# Mutations at the interface of a helical minibinder

The target was the reductase component of 4-hydroxyphenylacetate 3-monooxygenase from Komagataeibacter saccharivorans: MTDTNPLKKKFLDAMRSVATPVSVVTTDGPGGRFGLTVSSFNSVSADPPVISVCINQRSPMIAALARNGRMNVNVLTETGGEIASVFAGQAGRFSAFDFACATWARDDAGLPVLDDALSTFSCAITATIPTGSHMVFLCAVESVNSRDAHTLLHYRREFCRPVSILSH

The starting design was a 67-residue minibinder: SRREEIKETIKNLKKQFAELEKLAEELEDMLENDPDADPDEVKEAIGLTRQFQGAIEQNIKELEAEL

Predicted structure:
């Protein structure tokens, strides 16, 4: 019994209390079609519009993204828990990573767009930065579709929905 | 052509499947033989690897149906 990495434990414990929006990254092209649930989507810049996504370097998504050069970030709504679970590798009504769990359109580059997404950011990958266990993707946003709905959050290992503190 | 693009994508997917098979074998060896590895983390990684392989097989089947 060694406590060989106490900072890693404190880091993970703290990060579980940081609520994050839940998204499914999708891609298609010469590297194939894949989807992967992430909670690492972040805005980097509005002018130009740039986002980041962090993905584990062991994920097969890494090779697919390198070959395809593009991703869509499909931000989930509060009703998207089953979709989030499927693309996080949890089997149930659907096999893990099974696109049949949802309805999809295709964007101009031929990538999957989730019909029920809160927002879809259609992106070209402009840089990749290996960092520890993960790859950071910087992506130029080329189009955005969105609708009026509430986002799905991940908080303390649970799916949650936002509740307004100041209601009218 | 679209047909040639599909064949190249299938070729890339088959390579990726083989790479994941090798990764799964390495993880299974780690589970049996590395006392420093966390067995729950390694089991989870094996499970995810096999599930990605299933997704690749489905993607190949759909592409083959387009040929």
């Amino acid at each position: 019994m060694t406590d060989t990495n106490p900072l890693k434990k404190k880091f993970l414990d703290a990060m579980r209390s940081v609520a994050t929006p839940v998204s499914v990254v999708t891609t298609d092209g010469p590297g194939g079609r894949f989807g992967l649930t992430v909670s690492s989507f972040n805005s980097v810049s509005a002018d130009p519009p740039v986002i980041s996504v962090c993905i584990n370097q062991r994920s097969p998504m890494i090779a697919a993204l390198a070959r395809n050069g593009r991703m869509n970030v499909n931000v989930l709504t509060e009703t998207g828990g089953e979709i989030a679970s499927v693309f996080a590798g949890q089997a149930g009504r659907f096999s893990a990573f099974d696109f049949a769990c949802a309805t999809w359109a295709r964007d101009d580059a031929g990538l999957p767009v989730l019909d029920d997404a809160l927002s879809t950011f259609s992106c070209a990958i402009t840089a990749t930065i290996p960092t520890g266990s993960h790859m950071v993707f910087l992506c130029a946003v080329e189009s955005v579709n969105s609708r009026d709905a509430h986002t799905l959050l991940h908080y303390r290992r649970e799916f949650c929905r936002p509740v307004s503190i100041l209601s009218h | 052509s679209r047909r040639e693009e599909i064949k190249e994508t299938i070729k890339n997917l088959k390579k990726q499947f083989a790479e994941l098979e090798k990764l799964a074998e390495e993880l299974e060896d780690m589970l049996e033989n590395d006392p420093d590895a966390d067995p729950d983390e390694v089991k989870e990684a094996i499970g995810l690897t096999r599930q990605f392989q299933g997704a690749i097989e489905q993607n190949i089947k759909e592409l083959e149906a387009e040929l």

The site consisted largely of loops around target Phe34, a strand residue. The binder's first helix lay against target Pro30, Pro60 and Arg67, its second reached target Arg33, Gly89 and Phe97, and both met Phe34. All structures and effects on binding described here came from computational prediction, not from laboratory measurement.

## L23Q

Judged against the starting design, the L23Q variant's predicted hold on the target was far firmer. In the first helix, Leu23 had only grazed target Arg58, whereas glutamine rested against it and hydrogen-bonded to its backbone. An amide probably suited this polar loop better than a hydrocarbon. Binder Gln16 also gained contact with target Ala63, and binder Phe52 with target Leu36 and Ser59. This variant became the working design.

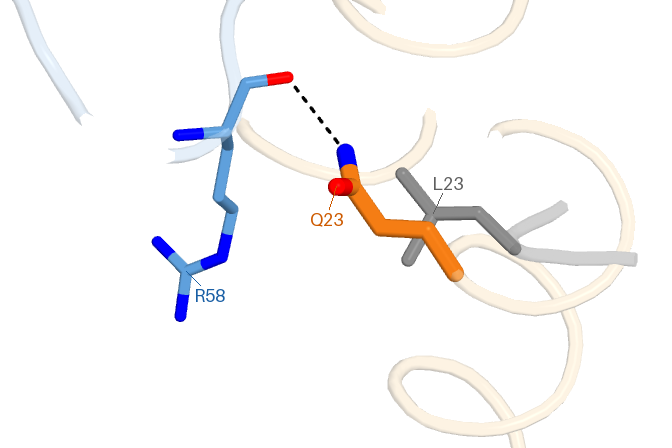
L23Q beside target Arg58, with the old side chain gray, the new one orange and the target blue. Each close-up shows one of several predicted models, with close polar atoms joined by dashes; the discussion ignores those that don't recur across predictions.

## T9S/N12V

With T9S/N12V, the binder was predicted to bind much worse. In the first helix, Asn12 had hydrogen-bonded to target Arg67 and the Pro30 backbone; valine, whose side chain cannot form such bonds, merely leaned on Arg67. Ser9 brushed only target Pro30, where threonine had also skimmed Gly29 and Gly32. The lost bonds were a plausible cause, although neither mutation was tested alone.

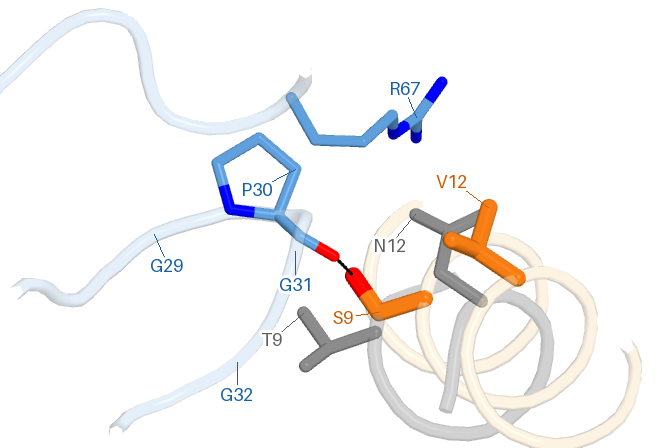
T9S/N12V beside target residues Gly29 to Gly32 and Arg67.

## K15D/Q51W

The K15D/Q51W change seemed to hurt modelled binding greatly. Asp15 removed a positive charge near target Arg67 but formed no lasting contact. In the second helix, Trp51 kept glutamine's contacts with target Ala96 and Phe97 and added Gly89, yet binder Gln16, Gln23 and Phe52 each lost some packing. The bulky ring may have disturbed the seating of the helices.

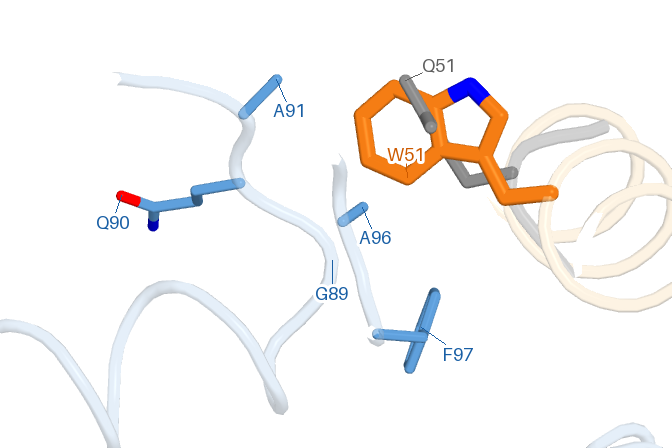
Q51W with target Gly89, Ala96 and Phe97.

## L20I

Relative to the working design, L20I gave a far looser computed hold. Both side chains lay against target Pro60 from the first helix, and the only contact lost was between binder Leu13 and target Gly32. Isoleucine's branching near the backbone may have fitted poorly, but the contacts did not explain so large an effect.

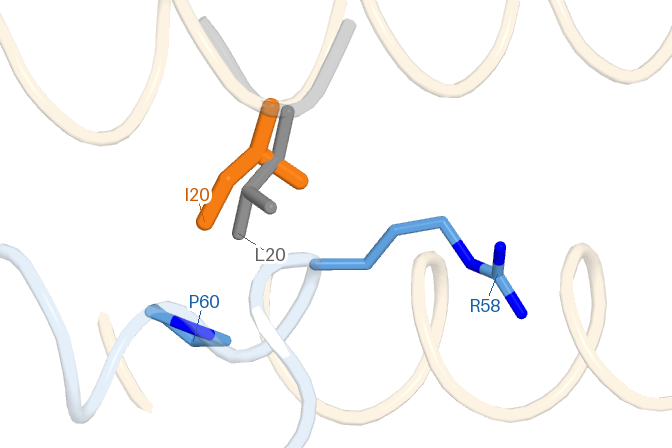
L20I with target Arg58 and Pro60.

## Q51K

Once Q51K was made, the binder was expected to bind better. Lysine preserved the packing against target Ala96 and Phe97 and added a hydrogen bond to the Gly89 backbone. Its flexible chain apparently could lie along the nonpolar surface while its amine reached the loop. The mutation was carried forward.

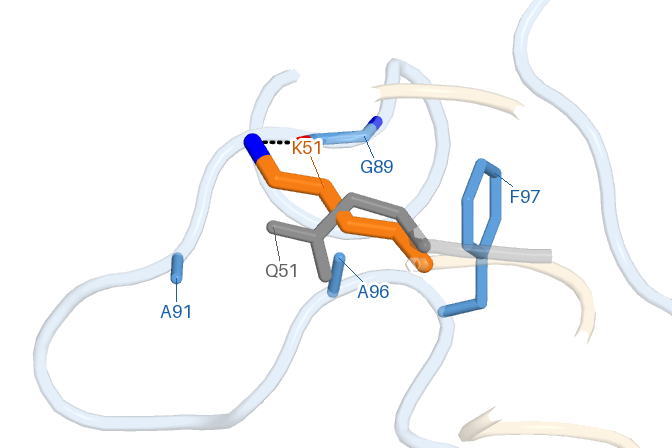
Q51K among target Gly89, Ala91, Ala96 and Phe97.

## Q23E/N59Q

The Q23E/N59Q change appeared to do little to predicted binding. Glu23 exchanged glutamine's backbone hydrogen bond for a salt bridge with target Arg58, perhaps an even trade. In the second helix, Gln59 retained asparagine's bond to the target Arg33 backbone and added packing there. Neither mutation was kept.

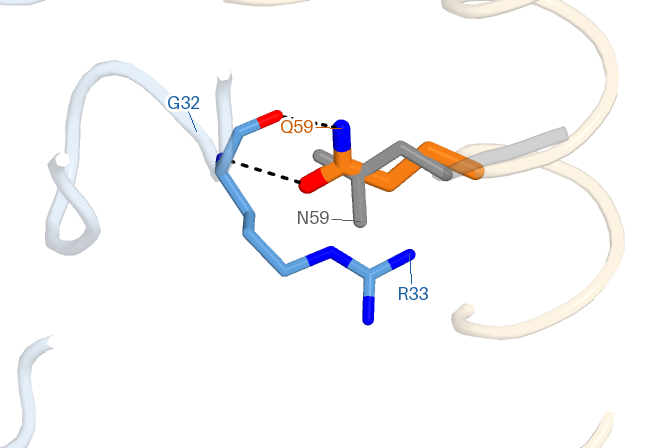
N59Q beside target Gly32 and Arg33.

## Q16N/Q58R

The modelled hold of Q16N/Q58R was firmer than that of the working design. In the first helix, Gln16 had touched target Pro60 and Ala63; the shorter asparagine gave up Ala63 but hydrogen-bonded to the Pro60 backbone. Binder position 58, previously unengaged on the second helix, now bonded to the target Ala96 backbone. Either bond might have outweighed the loss of a salt bridge between binder Glu41 and target Lys8. Both mutations entered the working design.

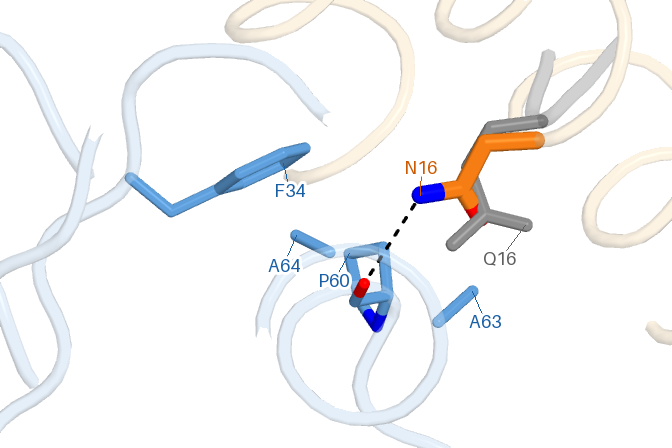
Q16N with target Phe34, Pro60, Ala63 and Ala64.

## D36S

With D36S, the binder was predicted to bind about equally well. This loop position went from brushing target Thr2 to brushing Met1, and was probably too peripheral to matter. The working design was unchanged.

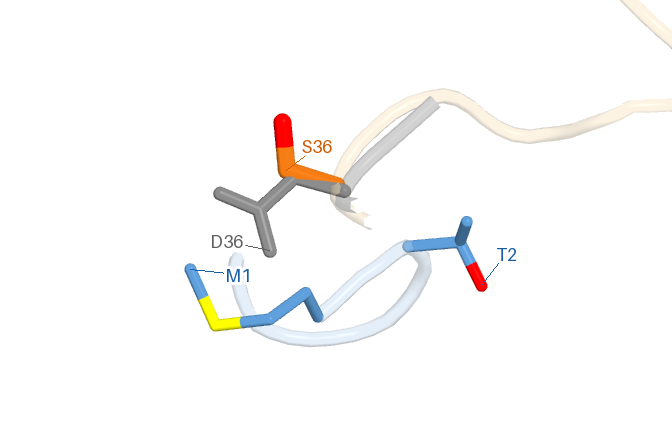
D36S near target Met1 and Thr2.

## K15E/E28K

The K15E/E28K change seemed to do nothing appreciable to computed binding. Glu15 replaced a like-charge encounter with a salt bridge to target Arg67, while position 28, also in the first helix, made no stable contact in either form. Despite the better charge pairing, the variant was not retained.

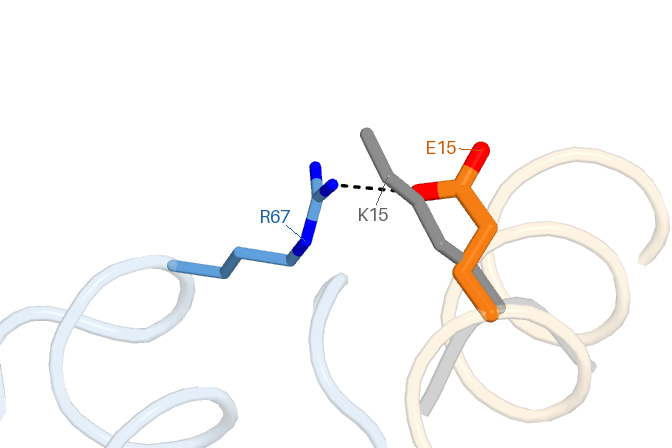
K15E opposite target Arg67.

## N12E

Against the working design, the predicted hold of N12E was neither firmer nor looser. Glutamate lost asparagine's hydrogen bonds to target Pro30 and Arg67 but formed a salt bridge with the latter, and binder Lys15 no longer sat close to that arginine. These effects may have balanced, and Asn12 stayed.

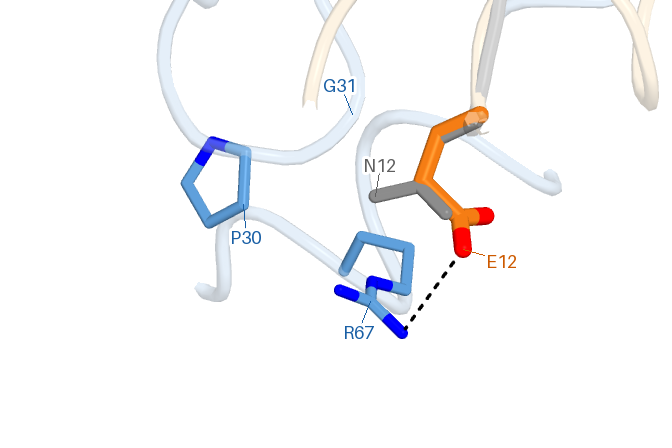
N12E with target Pro30, Gly31 and Arg67.

## N12Q/N59V

When N12Q/N59V was made, the binder was expected to bind far worse. Gln12 touched target Pro30 but lost asparagine's hydrogen bonds, with no salt bridge to compensate. Val59 lost the bond to the target Arg33 backbone. Binder Asn16 also lost its bond to target Pro60, although binder Glu41 again paired with target Lys8. Losing polar anchors on both helices probably accounted for the decline.

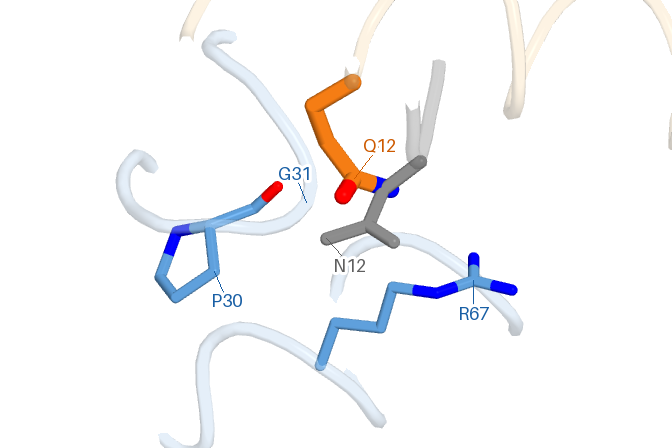
N12Q with target Pro30, Gly31 and Arg67.

## E41D

The E41D change appeared to leave modelled binding much as it was. Both acidic side chains only skimmed target Lys8 from the second helix, so shortening presumably cost little. Glu41 remained.

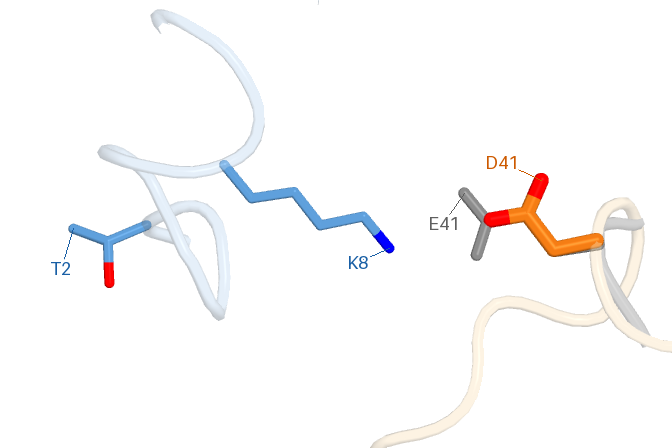
E41D near target Thr2 and Lys8.

## R58E

The R58E variant's computed hold roughly matched that of the working design. Glutamate lost arginine's bond to the target Ala96 backbone, while binder Glu41 regained its salt bridge with target Lys8. The two interactions may have been interchangeable, or Asn16 may have supplied most of the earlier Q16N/Q58R gain. The binder kept its arginine.

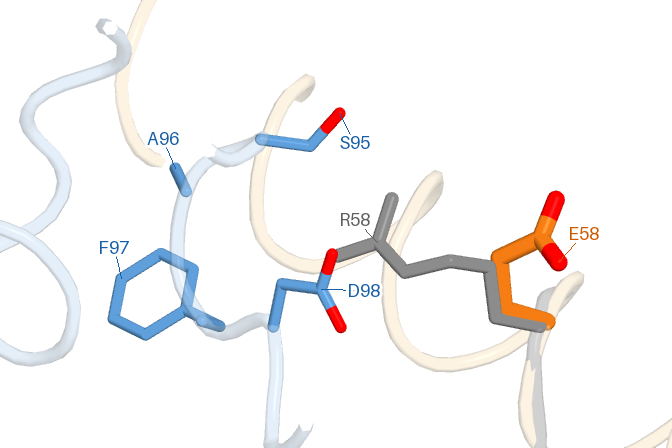
Binder mutation R58E beside target residues Ser95 to Asp98.

## T9L/Q23W

With T9L/Q23W, the binder was predicted to bind worse. Leu9 lost threonine's contact with target Pro30, whereas Trp23 preserved both the packing and the backbone bond at target Arg58. The binder shifted, bringing its Asn16 to target Pro30 and Gly31 and parting its Asn12 from target Arg67. Either larger side chain could have prompted the movement.

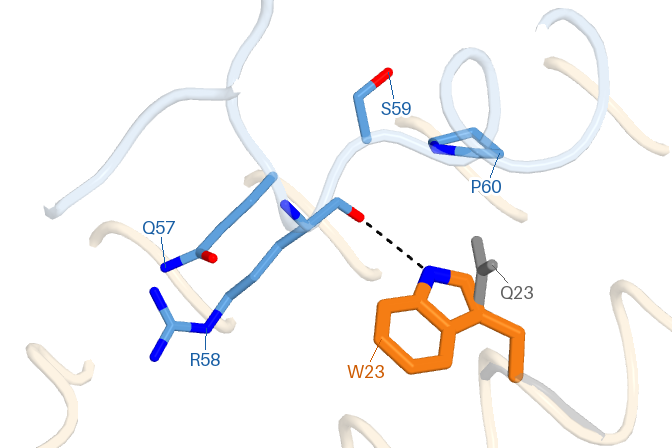
Q23W beside target residues Gln57 to Pro60, with the old binder laid onto the new pose.

## F52Y

The F52Y change seemed neither to help nor to hurt predicted binding. In the second helix, tyrosine retained phenylalanine's contacts with target Ser59, Pro60 and Phe97, though not Leu36. The aromatic ring common to both probably supplied the useful packing. Phe52 was retained.

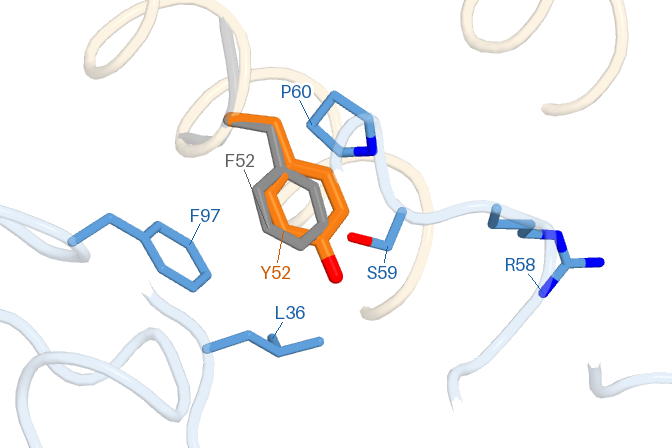
F52Y among target Leu36, Ser59, Pro60 and Phe97.

## M30V

Compared with the working design, M30V had an essentially unchanged modelled hold. Neither side chain at this first-helix position consistently reached the target, which likely explained the indifference. The mutation was set aside.

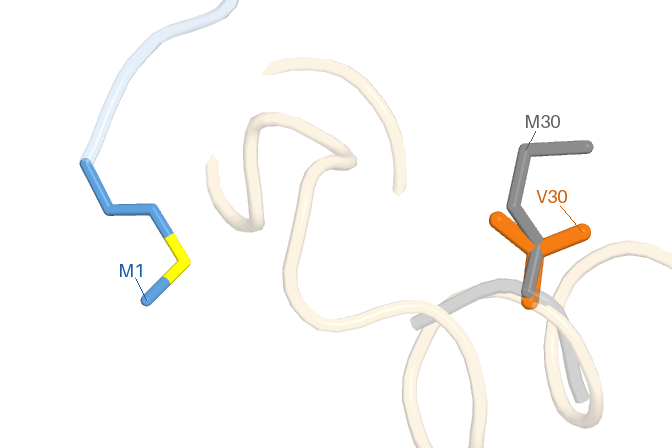
M30V with target Met1.

## K15E

With K15E alone, the binder was expected to bind about as well as before. A salt bridge to target Arg67 again replaced the like-charge pairing, and the result suggested that E28K had not masked a benefit earlier. Competition from water often limits the value of surface salt bridges, and may have done so here. Lys15 stayed.

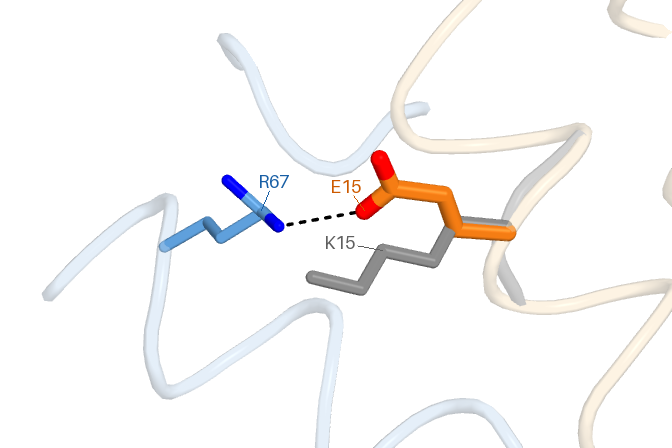
K15E beside target Arg67.

## N16M/Q23E

The N16M/Q23E change appeared to hurt computed binding. Met16 spread across target Phe34, Pro60, Ala63 and Ala64 but forfeited asparagine's backbone bond. Glu23 scarcely reached target Arg58, lacking the salt bridge it had made in Q23E/N59Q. Broader nonpolar contact seemingly could not replace the lost hydrogen bonds.

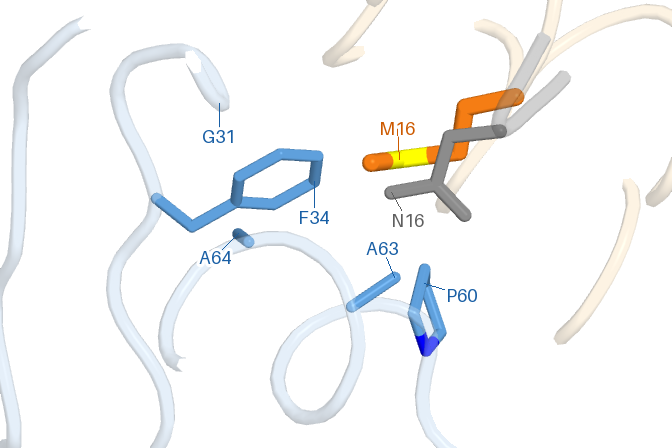
N16M with target Phe34, Pro60, Ala63 and Ala64.

## Q16N/L23Q/Q51K/Q58R

The best design overall carried Q16N/L23Q/Q51K/Q58R and was predicted, with a confidently modelled interface, to bind far better than the start: SRREEIKETIKNLKKNFAELEKQAEELEDMLENDPDADPDEVKEAIGLTRKFQGAIERNIKELEAEL

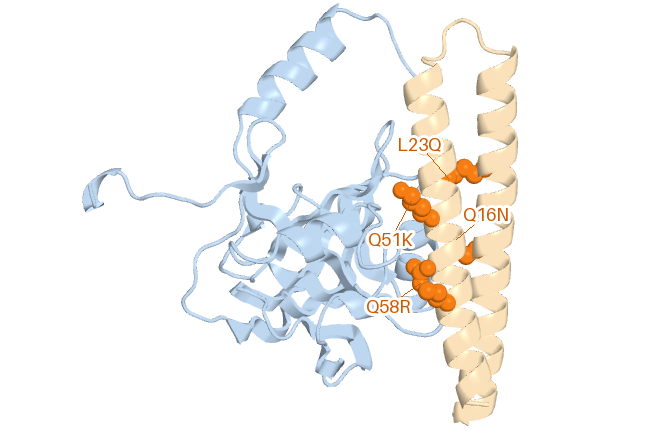
The final complex, with the target pale blue, the binder pale orange and side chains that differ from the start as orange spheres.

The predictions favored a nonpolar center, with binder Leu13 and Ile56 on target Phe34, binder Leu20 on target Pro60, and binder Leu48 on target Phe97. Either phenylalanine or tyrosine at binder position 52 could span target Pro60 and Phe97.

Around this center, they favored polar binder side chains that reached the target's backbone: Asn12 to Pro30, Asn16 to Pro60, Gln23 to Arg58, Lys51 to Gly89 and Asn59 to Arg33. Single mutations supported Gln23 and Lys51 most directly. Glutamate was tolerated at binder positions 12 and 23 when it formed a salt bridge, and binder Glu62 paired with target Arg33, but new charge pairs brought no clear gain.

The clearest substitution to avoid was isoleucine at binder position 20. On the less certain evidence of paired mutations, the predictions also disfavored tryptophan at binder positions 23 and 51, and nonpolar replacements for the amides at 12, 16 and 59.